Biochemist: The target is a bacterial HicA family toxin of a type II toxin-antitoxin system: MAKLPRLKAQEAEKLLLKAGFKMVRSKGSHRIYRKGERRIIVPFHTSKTLHPKIVKQILKSIND

The starting binder is this nanobody, with each chain numbered sequentially: EVQLVESGGGVVQPGGSLRLSCAASGFTLRYNLNYWYRQAAGIERELIASINTNDDEYYVKSVKGRFTISRDNSENTMYLQMNSLRAEDTGLYYCATLMIDPSTGKVILHWGQGTLVTVSS

Co-folded model of the target and the binder:
Amino acid sequence: MAKLPRLKAQEAEKLLLKAGFKMVRSKGSHRIYRKGERRIIVPFHTSKTLHPKIVKQILKSIND
Amino acid sequence: EVQLVESGGGVVQPGGSLRLSCAASGFTLRYNLNYWYRQAAGIERELIASINTNDDEYYVKSVKGRFTISRDNSENTMYLQMNSLRAEDTGLYYCATLMIDPSTGKVILHWGQGTLVTVSS
Repeated sequence: MAKLPRLKAQEAEKLLLKAGFKMVRSKGSHRIYRKGERRIIVPFHTSKTLHPKIVKQILKSIND
Repeated sequence: EVQLVESGGGVVQPGGSLRLSCAASGFTLRYNLNYWYRQAAGIERELIASINTNDDEYYVKSVKGRFTISRDNSENTMYLQMNSLRAEDTGLYYCATLMIDPSTGKVILHWGQGTLVTVSS
């Protein structure tokens, strides 16, 4: 919560790609990333930061 | 060894200014996501400002227009210029950097030890 970083979608994408995820599909404003059985969906709204719940899900998926 | 060291905290009167510094070693600030947080007594640490690799700045509403984040890449140091300080700005101020550990592939938020800012008359 208070210790979560603030991320834009583009920043989260860079982290996901560097952690070995690959974008496998894009649907509307959402991009879907996979690494093995792990799967994460990131909403891309170019001017907005991601909701903290989504940031938590992304970091958990990278670090799992 | 990754280290972040804050400095520049102190006691100031309301309406005063302070400039905090965050010196980084063991990594390069420019290539990572950098943040300032603060913590008042009895409250969880809160994000107050950030600067990304494209120099895009973000500020929470309570500090926007009063605080300015910046980064000097040649000095590997980040700053927080705090103007028009108020009593509610009193707290410990921390810099933090979000990094990927290349040995594990994990994302880690690294913290400094904090520097104390007291705004009181």

Structural biologist: The structures and binding effects here are all predictions, not experimental findings.

Biochemist: Take Y35L+L98N. The binder's Tyr35, in CDR1, rests against target Pro5 and Arg6 and hydrogen-bonds to the Arg6 backbone. Leu98, in CDR3, also touches Pro5. Is predicted binding stronger or weaker?

Structural biologist: Much weaker, so the starting design remains the parent sequence. No reliable pose emerges. Leucine cannot make tyrosine's hydrogen bond, and asparagine probably suits the nonpolar proline ring poorly, but either mutation could be responsible.

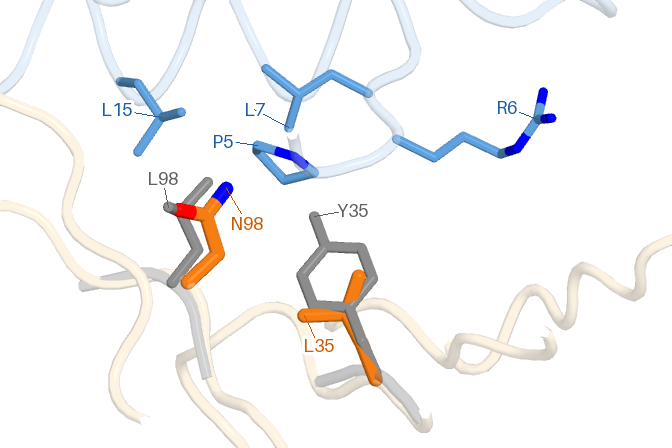
Y35L+L98N laid onto the parent's pose near target Pro5, Arg6 and Leu7, with old side chains gray, new ones orange and target residues blue. These views use one predicted model apiece and draw its polar contacts as dashes; only those that persist from model to model count as bonds in the text.

Biochemist: In L33V+Y58R, the original CDR1 leucine touches target Glu11 and the CDR2 tyrosine lies against target Arg6. Does the pair compromise recognition?

Structural biologist: Yes, predicted recognition suffers, and the parent stays. The mutant's placement is uncertain. An arginine might repel Arg6, though the shorter valine could also contribute.

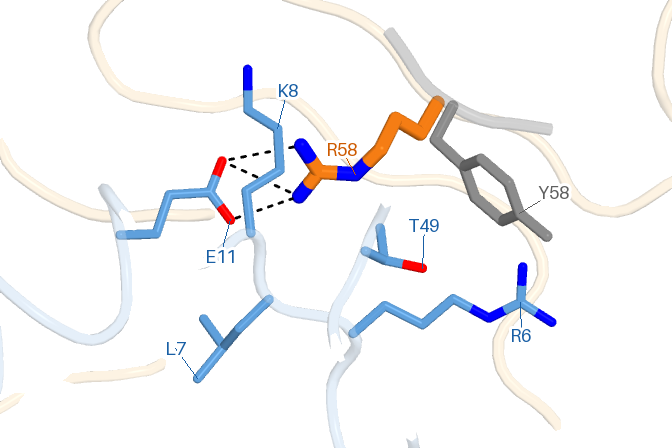
Y58R with target Arg6, Lys8, Glu11 and Thr49.

Biochemist: The binder's Lys106, in CDR3, contacts target Asn63. Would K106N be expected to raise or lower binding?

Structural biologist: Neither; it would likely leave binding about unchanged, so lysine stays. Asparagine still touches Asn63, suggesting this contact needs neither lysine's length nor its charge.

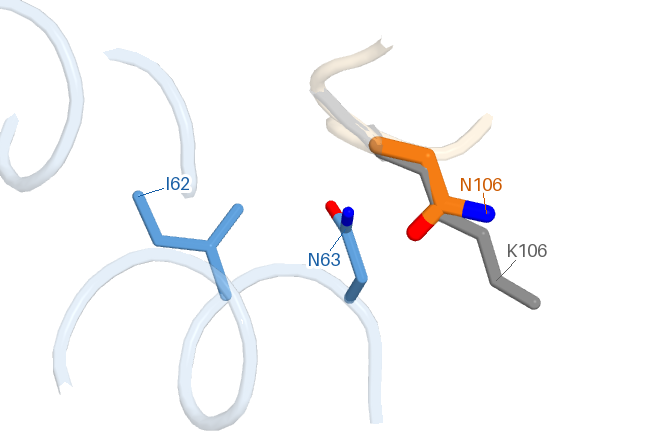
K106N beside target Ile62 and Asn63.

Biochemist: Consider N52D+V107F. Asn52, in CDR2, hydrogen-bonds to target Glu11. Val107, in CDR3, meets Leu59 and Ile62 on a target helix, while its backbone bonds to target Asn63. Stronger or weaker?

Structural biologist: Weaker, by prediction, and neither mutation is kept. With no dependable pose, I can only suggest that phenylalanine crowds the helix or that aspartate sits poorly beside Glu11.

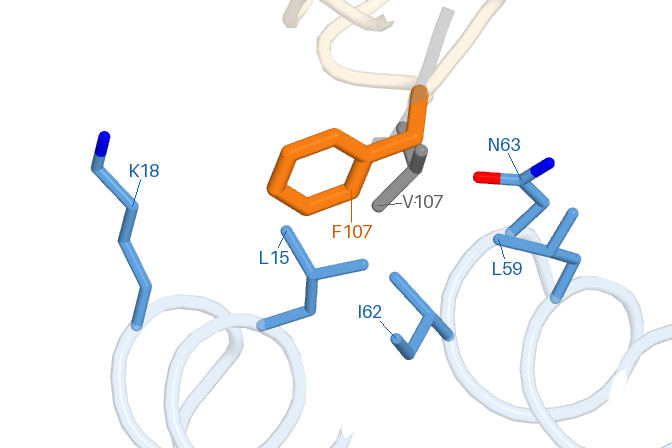
V107F with target Leu15, Leu59, Ile62 and Asn63.

Biochemist: G105D+L109P changes CDR3, where Gly105 only grazes target Ala19 and Ile62, and Leu109 just brushes target Lys3. Is recognition compromised?

Structural biologist: Yes, severely in the prediction, so the parent stands. The complex is uncertain, and such faint contacts don't explain the loss. Removing a flexible glycine or adding a rigid proline may distort the loop.

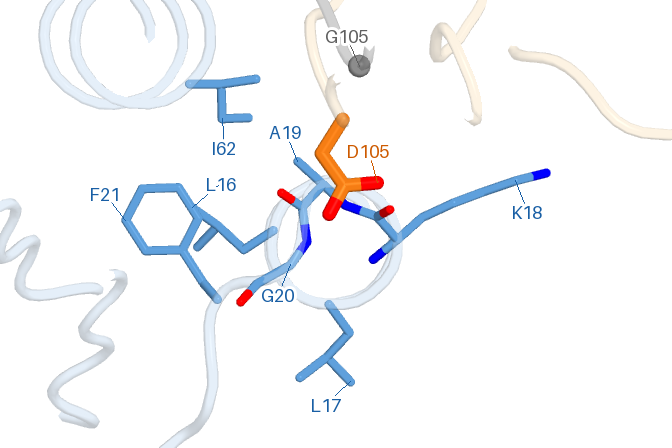
G105D laid onto the parent's pose near target Lys18, Ala19 and Ile62.

Biochemist: V107L lengthens the binder side chain facing target Leu59 and Ile62. Would that be expected to raise or lower binding?

Structural biologist: Raise it, most likely, and this mutant becomes the parent sequence. Leu107 keeps valine's contacts and also reaches target Leu15. Elsewhere, binder Leu109 settles against target Pro5, while binder Ile100 leaves target Lys18. Leucine seems to fill the hydrophobic patch between the target's helices more completely.

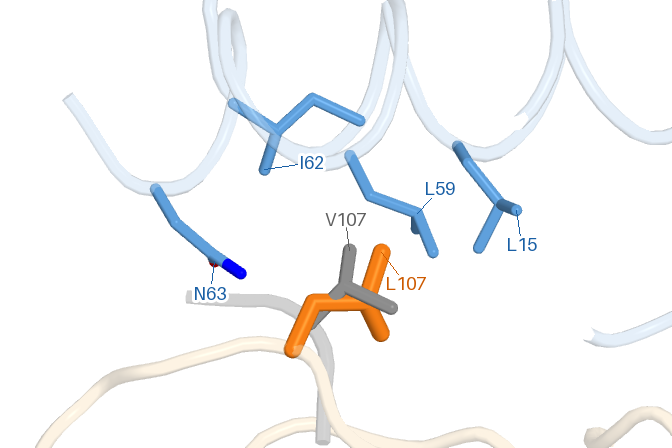
V107L with target Leu15, Leu59, Ile62 and Asn63.

Biochemist: Y35V replaces the binder tyrosine that lies against target Pro5 and Arg6 and bonds to the Arg6 backbone. Pick the word: stronger or weaker?

Structural biologist: Predicted binding is far weaker, so tyrosine stays. There is no trustworthy pose, but this single mutation shows the position matters. Valine presumably lacks both the reach and the hydroxyl needed to hold that target loop.

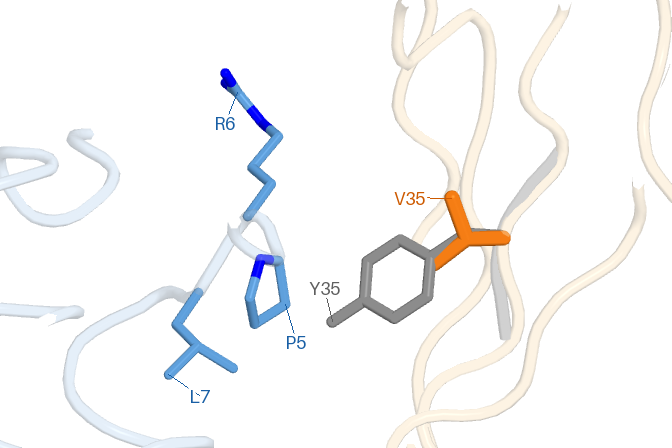
Y35V laid onto the parent's pose beside target Pro5, Arg6 and Leu7.

Biochemist: What about N52D alone, at the binder asparagine that hydrogen-bonds to target Glu11? Does it compromise recognition?

Structural biologist: No, predicted recognition is essentially unaffected, and the parent is retained. Asp52 forms a salt bridge with target Lys8 but sits near the negative Glu11, so the effects may cancel. That points toward phenylalanine as the trouble in N52D+V107F, although the parent differs.

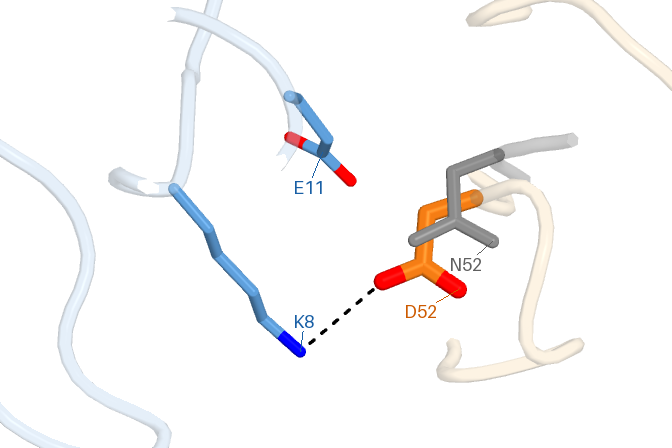
N52D with target Lys8 and Glu11.

Biochemist: L107D puts aspartate where the binder's leucine contacts target Leu15, Leu59 and Ile62. Should we expect binding to rise or fall?

Structural biologist: To fall sharply, most likely, so leucine remains. The mutant cannot be placed with confidence. Burying a carboxylate among nonpolar side chains would probably strip away its water without offering a compensating partner.

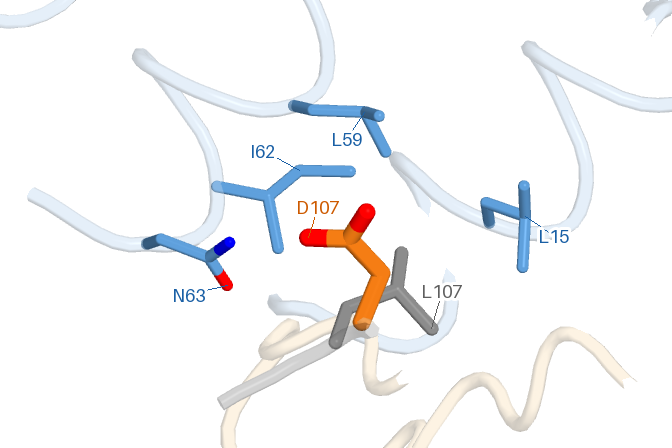
L107D laid onto the parent's pose near target Leu15, Leu59 and Ile62.

Biochemist: Y35W+L107Q changes both the binder tyrosine at target Pro5 and Arg6 and that same leucine on the helices. Stronger or weaker?

Structural biologist: Far weaker, as modelled, and neither is carried forward. No convincing arrangement emerges. Tryptophan is bulkier and lacks tyrosine's hydroxyl, while glutamine brings a polar amide to a greasy surface. Either could account for it.

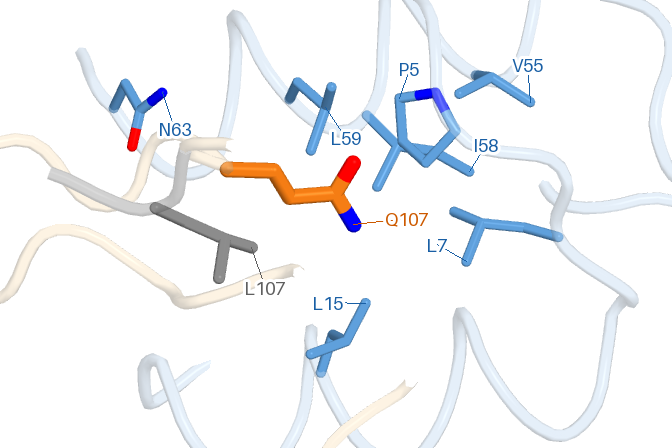
L107Q laid onto the parent's pose near target Leu15, Ile58 and Leu59.

Biochemist: Y58D swaps the binder ring lying against target Arg6 for an acid. Does that compromise recognition?

Structural biologist: No, computed recognition is about the same, and Tyr58 stays. Asp58 makes a salt bridge with Arg6, while binder Tyr35 loses its packing against that arginine. Charge pairing apparently makes up for the lost aromatic contact.

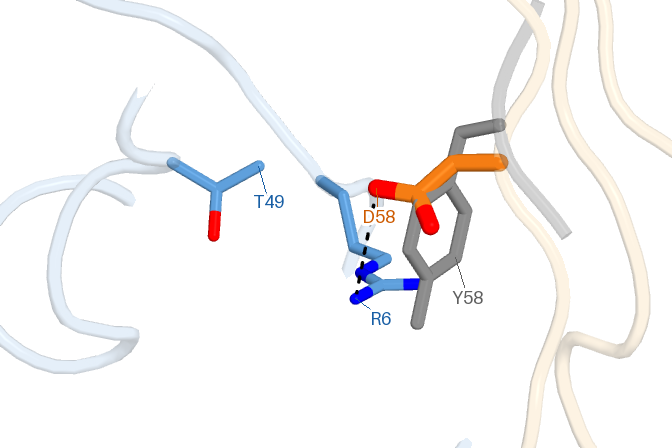
Y58D with target Arg6 and Thr49.

Biochemist: The binder's Leu109 now rests on target Pro5. Relative to the parent sequence, would L109V raise or lower predicted binding?

Structural biologist: Lower it, most likely, so it is dropped. Val109 has no consistent contact with the target, probably because it is too short. Binder Ile100 picks up target Lys18 and Ile62, which seems not to compensate.

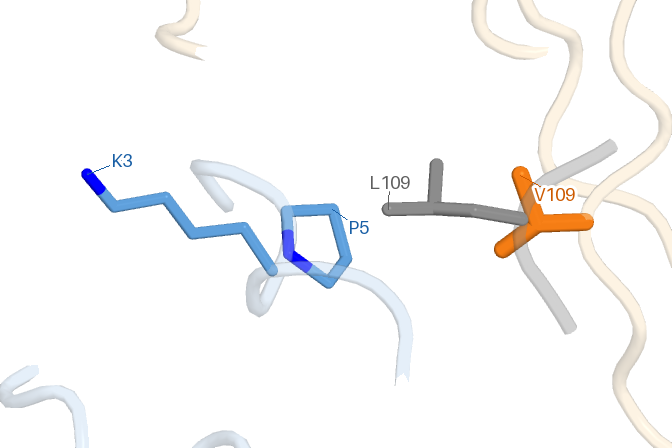
L109V with target Lys3 and Pro5.

Biochemist: S50D+N52H alters CDR2, where Ser50 has no regular target partner and Asn52 hydrogen-bonds to target Glu11. Is binding stronger or weaker?

Structural biologist: Stronger, by prediction, and both mutations join the parent sequence. Asp50 lies against target Arg6 and forms a salt bridge with it. His52 keeps a hydrogen bond to Glu11 and adds packing there. The hydrogen bond from framework Tyr37 also shifts along the target backbone, from Leu4 to Lys3. Charge pairing and a closer fit may both help, but their shares aren't separated.

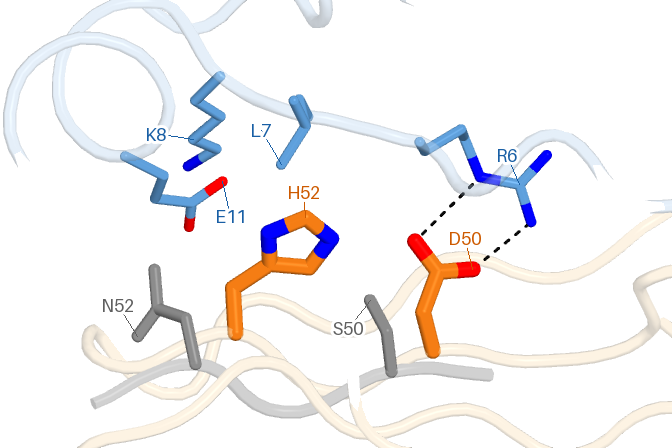
S50D+N52H with target Arg6, Leu7, Lys8 and Glu11.

Biochemist: D50S+L107I returns the binder's partner for target Arg6 to serine, and puts isoleucine where leucine meets target Leu15, Leu59 and Ile62. Is recognition compromised?

Structural biologist: Yes, the predicted loss is large, and the parent stays. Ser50 hardly reaches Arg6. Ile107 keeps leucine's partners, but binder Leu47 and Leu109 lose target Pro5, and binder Leu98 loses target Leu7. The missing salt bridge may matter, and so may isoleucine's different branching, which could shift the fit.

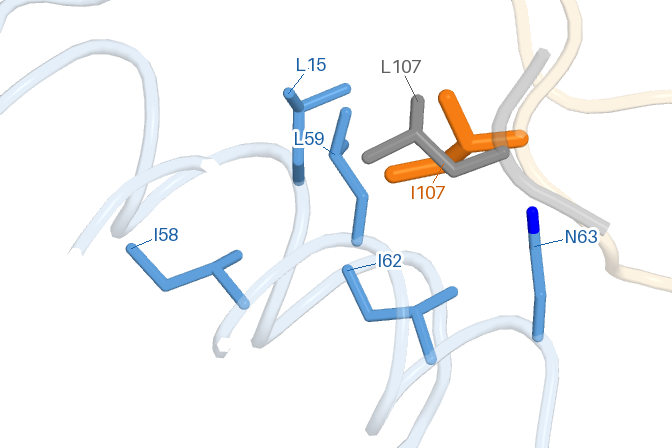
L107I with target Leu15, Leu59, Ile62 and Asn63.

Biochemist: L33P replaces the CDR1 leucine touching target Glu11. Would it be expected to raise or lower binding?

Structural biologist: Raise it, most likely, and Pro33 enters the parent sequence. It still touches Glu11, and binder Thr53 now packs against that glutamate and hydrogen-bonds to it through both backbone and side chain. Binder Leu47 loses target Pro5. The compact, rigid proline may let CDR2 approach Glu11 more closely.

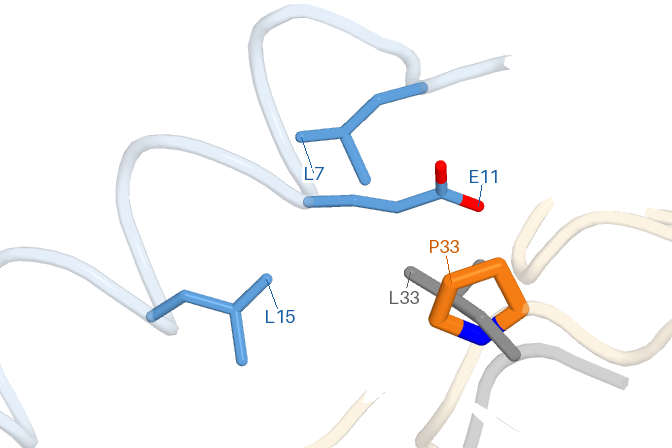
L33P with target Leu7, Glu11 and Leu15.

Biochemist: P33E+L98D puts acids at binder Pro33, which meets target Glu11, and binder Leu98, which meets target Pro5 and Leu7. Stronger or weaker?

Structural biologist: Much weaker in the prediction, so both are discarded. The pose is too uncertain to assign contacts. Glu33 could repel Glu11, and Asp98 would bring charge to a nonpolar contact, but neither is examined alone.

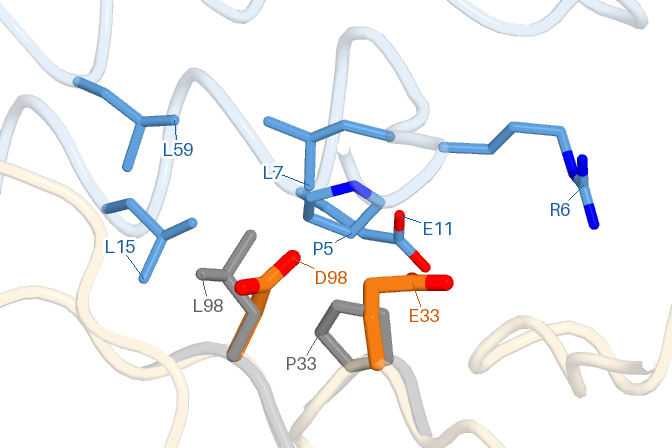
P33E+L98D laid onto the parent's pose near target Pro5, Leu7 and Glu11.

Biochemist: L109Y puts an aromatic ring where the binder's leucine touches target Pro5. Does it compromise recognition?

Structural biologist: Yes, modelled recognition declines, and leucine stays. Tyr109 reaches target Ala2 as well as Pro5, but binder Leu98 loses target Pro5 and Leu7, and binder Leu47 loses target Arg6. The larger ring seems to gain its contact at the expense of other packing.

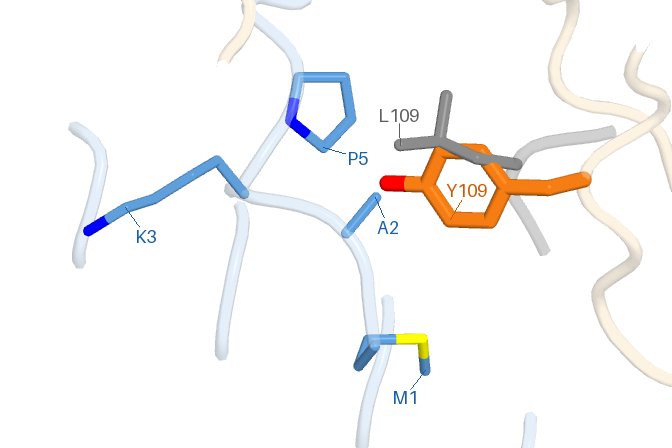
L109Y with target Met1, Ala2, Lys3 and Pro5.

Biochemist: G105N adds a side chain where the binder's glycine only skims target Ile62. Would expected binding rise or fall?

Structural biologist: Neither; it would likely stay about level, and glycine is retained. Asn105 also just skims Ile62, and contacts gained elsewhere, including binder Ile100 with target Leu15 and Ala19, bring no clear benefit. Glycine appears dispensable, so the G105D+L109P result may reflect the charge or the proline.

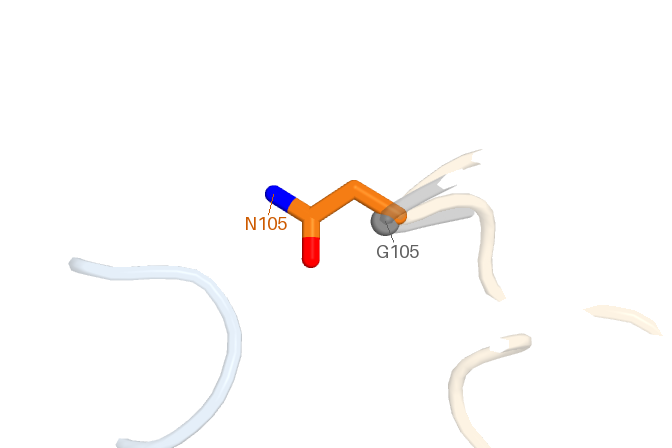
G105N, with no target residue close enough to be drawn.

Biochemist: Which sequence ranks highest overall?

Structural biologist: The one carrying L33P+S50D+N52H+V107L. It has a confidently modelled interface and is predicted to bind far better than the start: EVQLVESGGGVVQPGGSLRLSCAASGFTLRYNPNYWYRQAAGIERELIADIHTNDDEYYVKSVKGRFTISRDNSENTMYLQMNSLRAEDTGLYYCATLMIDPSTGKLILHWGQGTLVTVSS

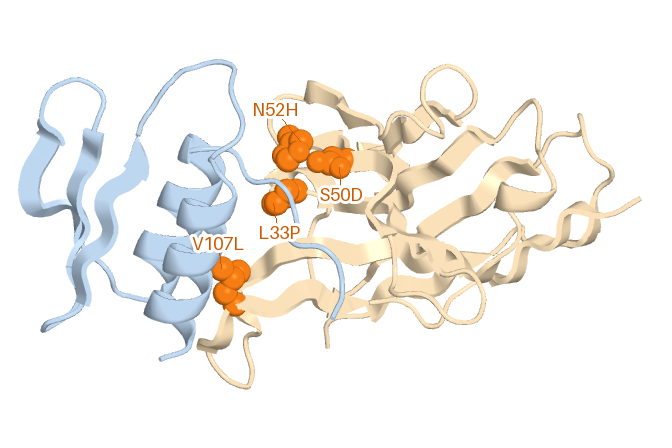
The whole final complex, with the target pale blue, the binder pale orange and the side chains that differ from the start as orange spheres.

Biochemist: So what does this target want from a binder?

Structural biologist: The predictions favor well-fitted nonpolar side chains on its hydrophobic surfaces. Binder position 107 does best with leucine against target Leu15, Leu59 and Ile62. Along the target's N-terminal loop, they favor binder Tyr35 for packing and a backbone hydrogen bond, and binder Leu109 over either smaller valine or larger tyrosine. Binder Leu98 covers that loop too, though it is only ever changed alongside another position.

Around the target's charges, they favor complementary partners: binder Asp50 for target Arg6 together with binder His52 for target Glu11, plus binder Pro33, which appears to help Thr53 in CDR2 engage Glu11. The unchanged binder Asp56 pairs with target Lys8. The binder tolerates aspartate at 58 and asparagine at 105 or 106 without clear gain.

They argue against an acid at binder position 107, a small aliphatic residue at 35, and resizing 109. Polar residues at 98, an acid at 33 and proline at 109 also look unfavorable, though that evidence comes only from paired mutations.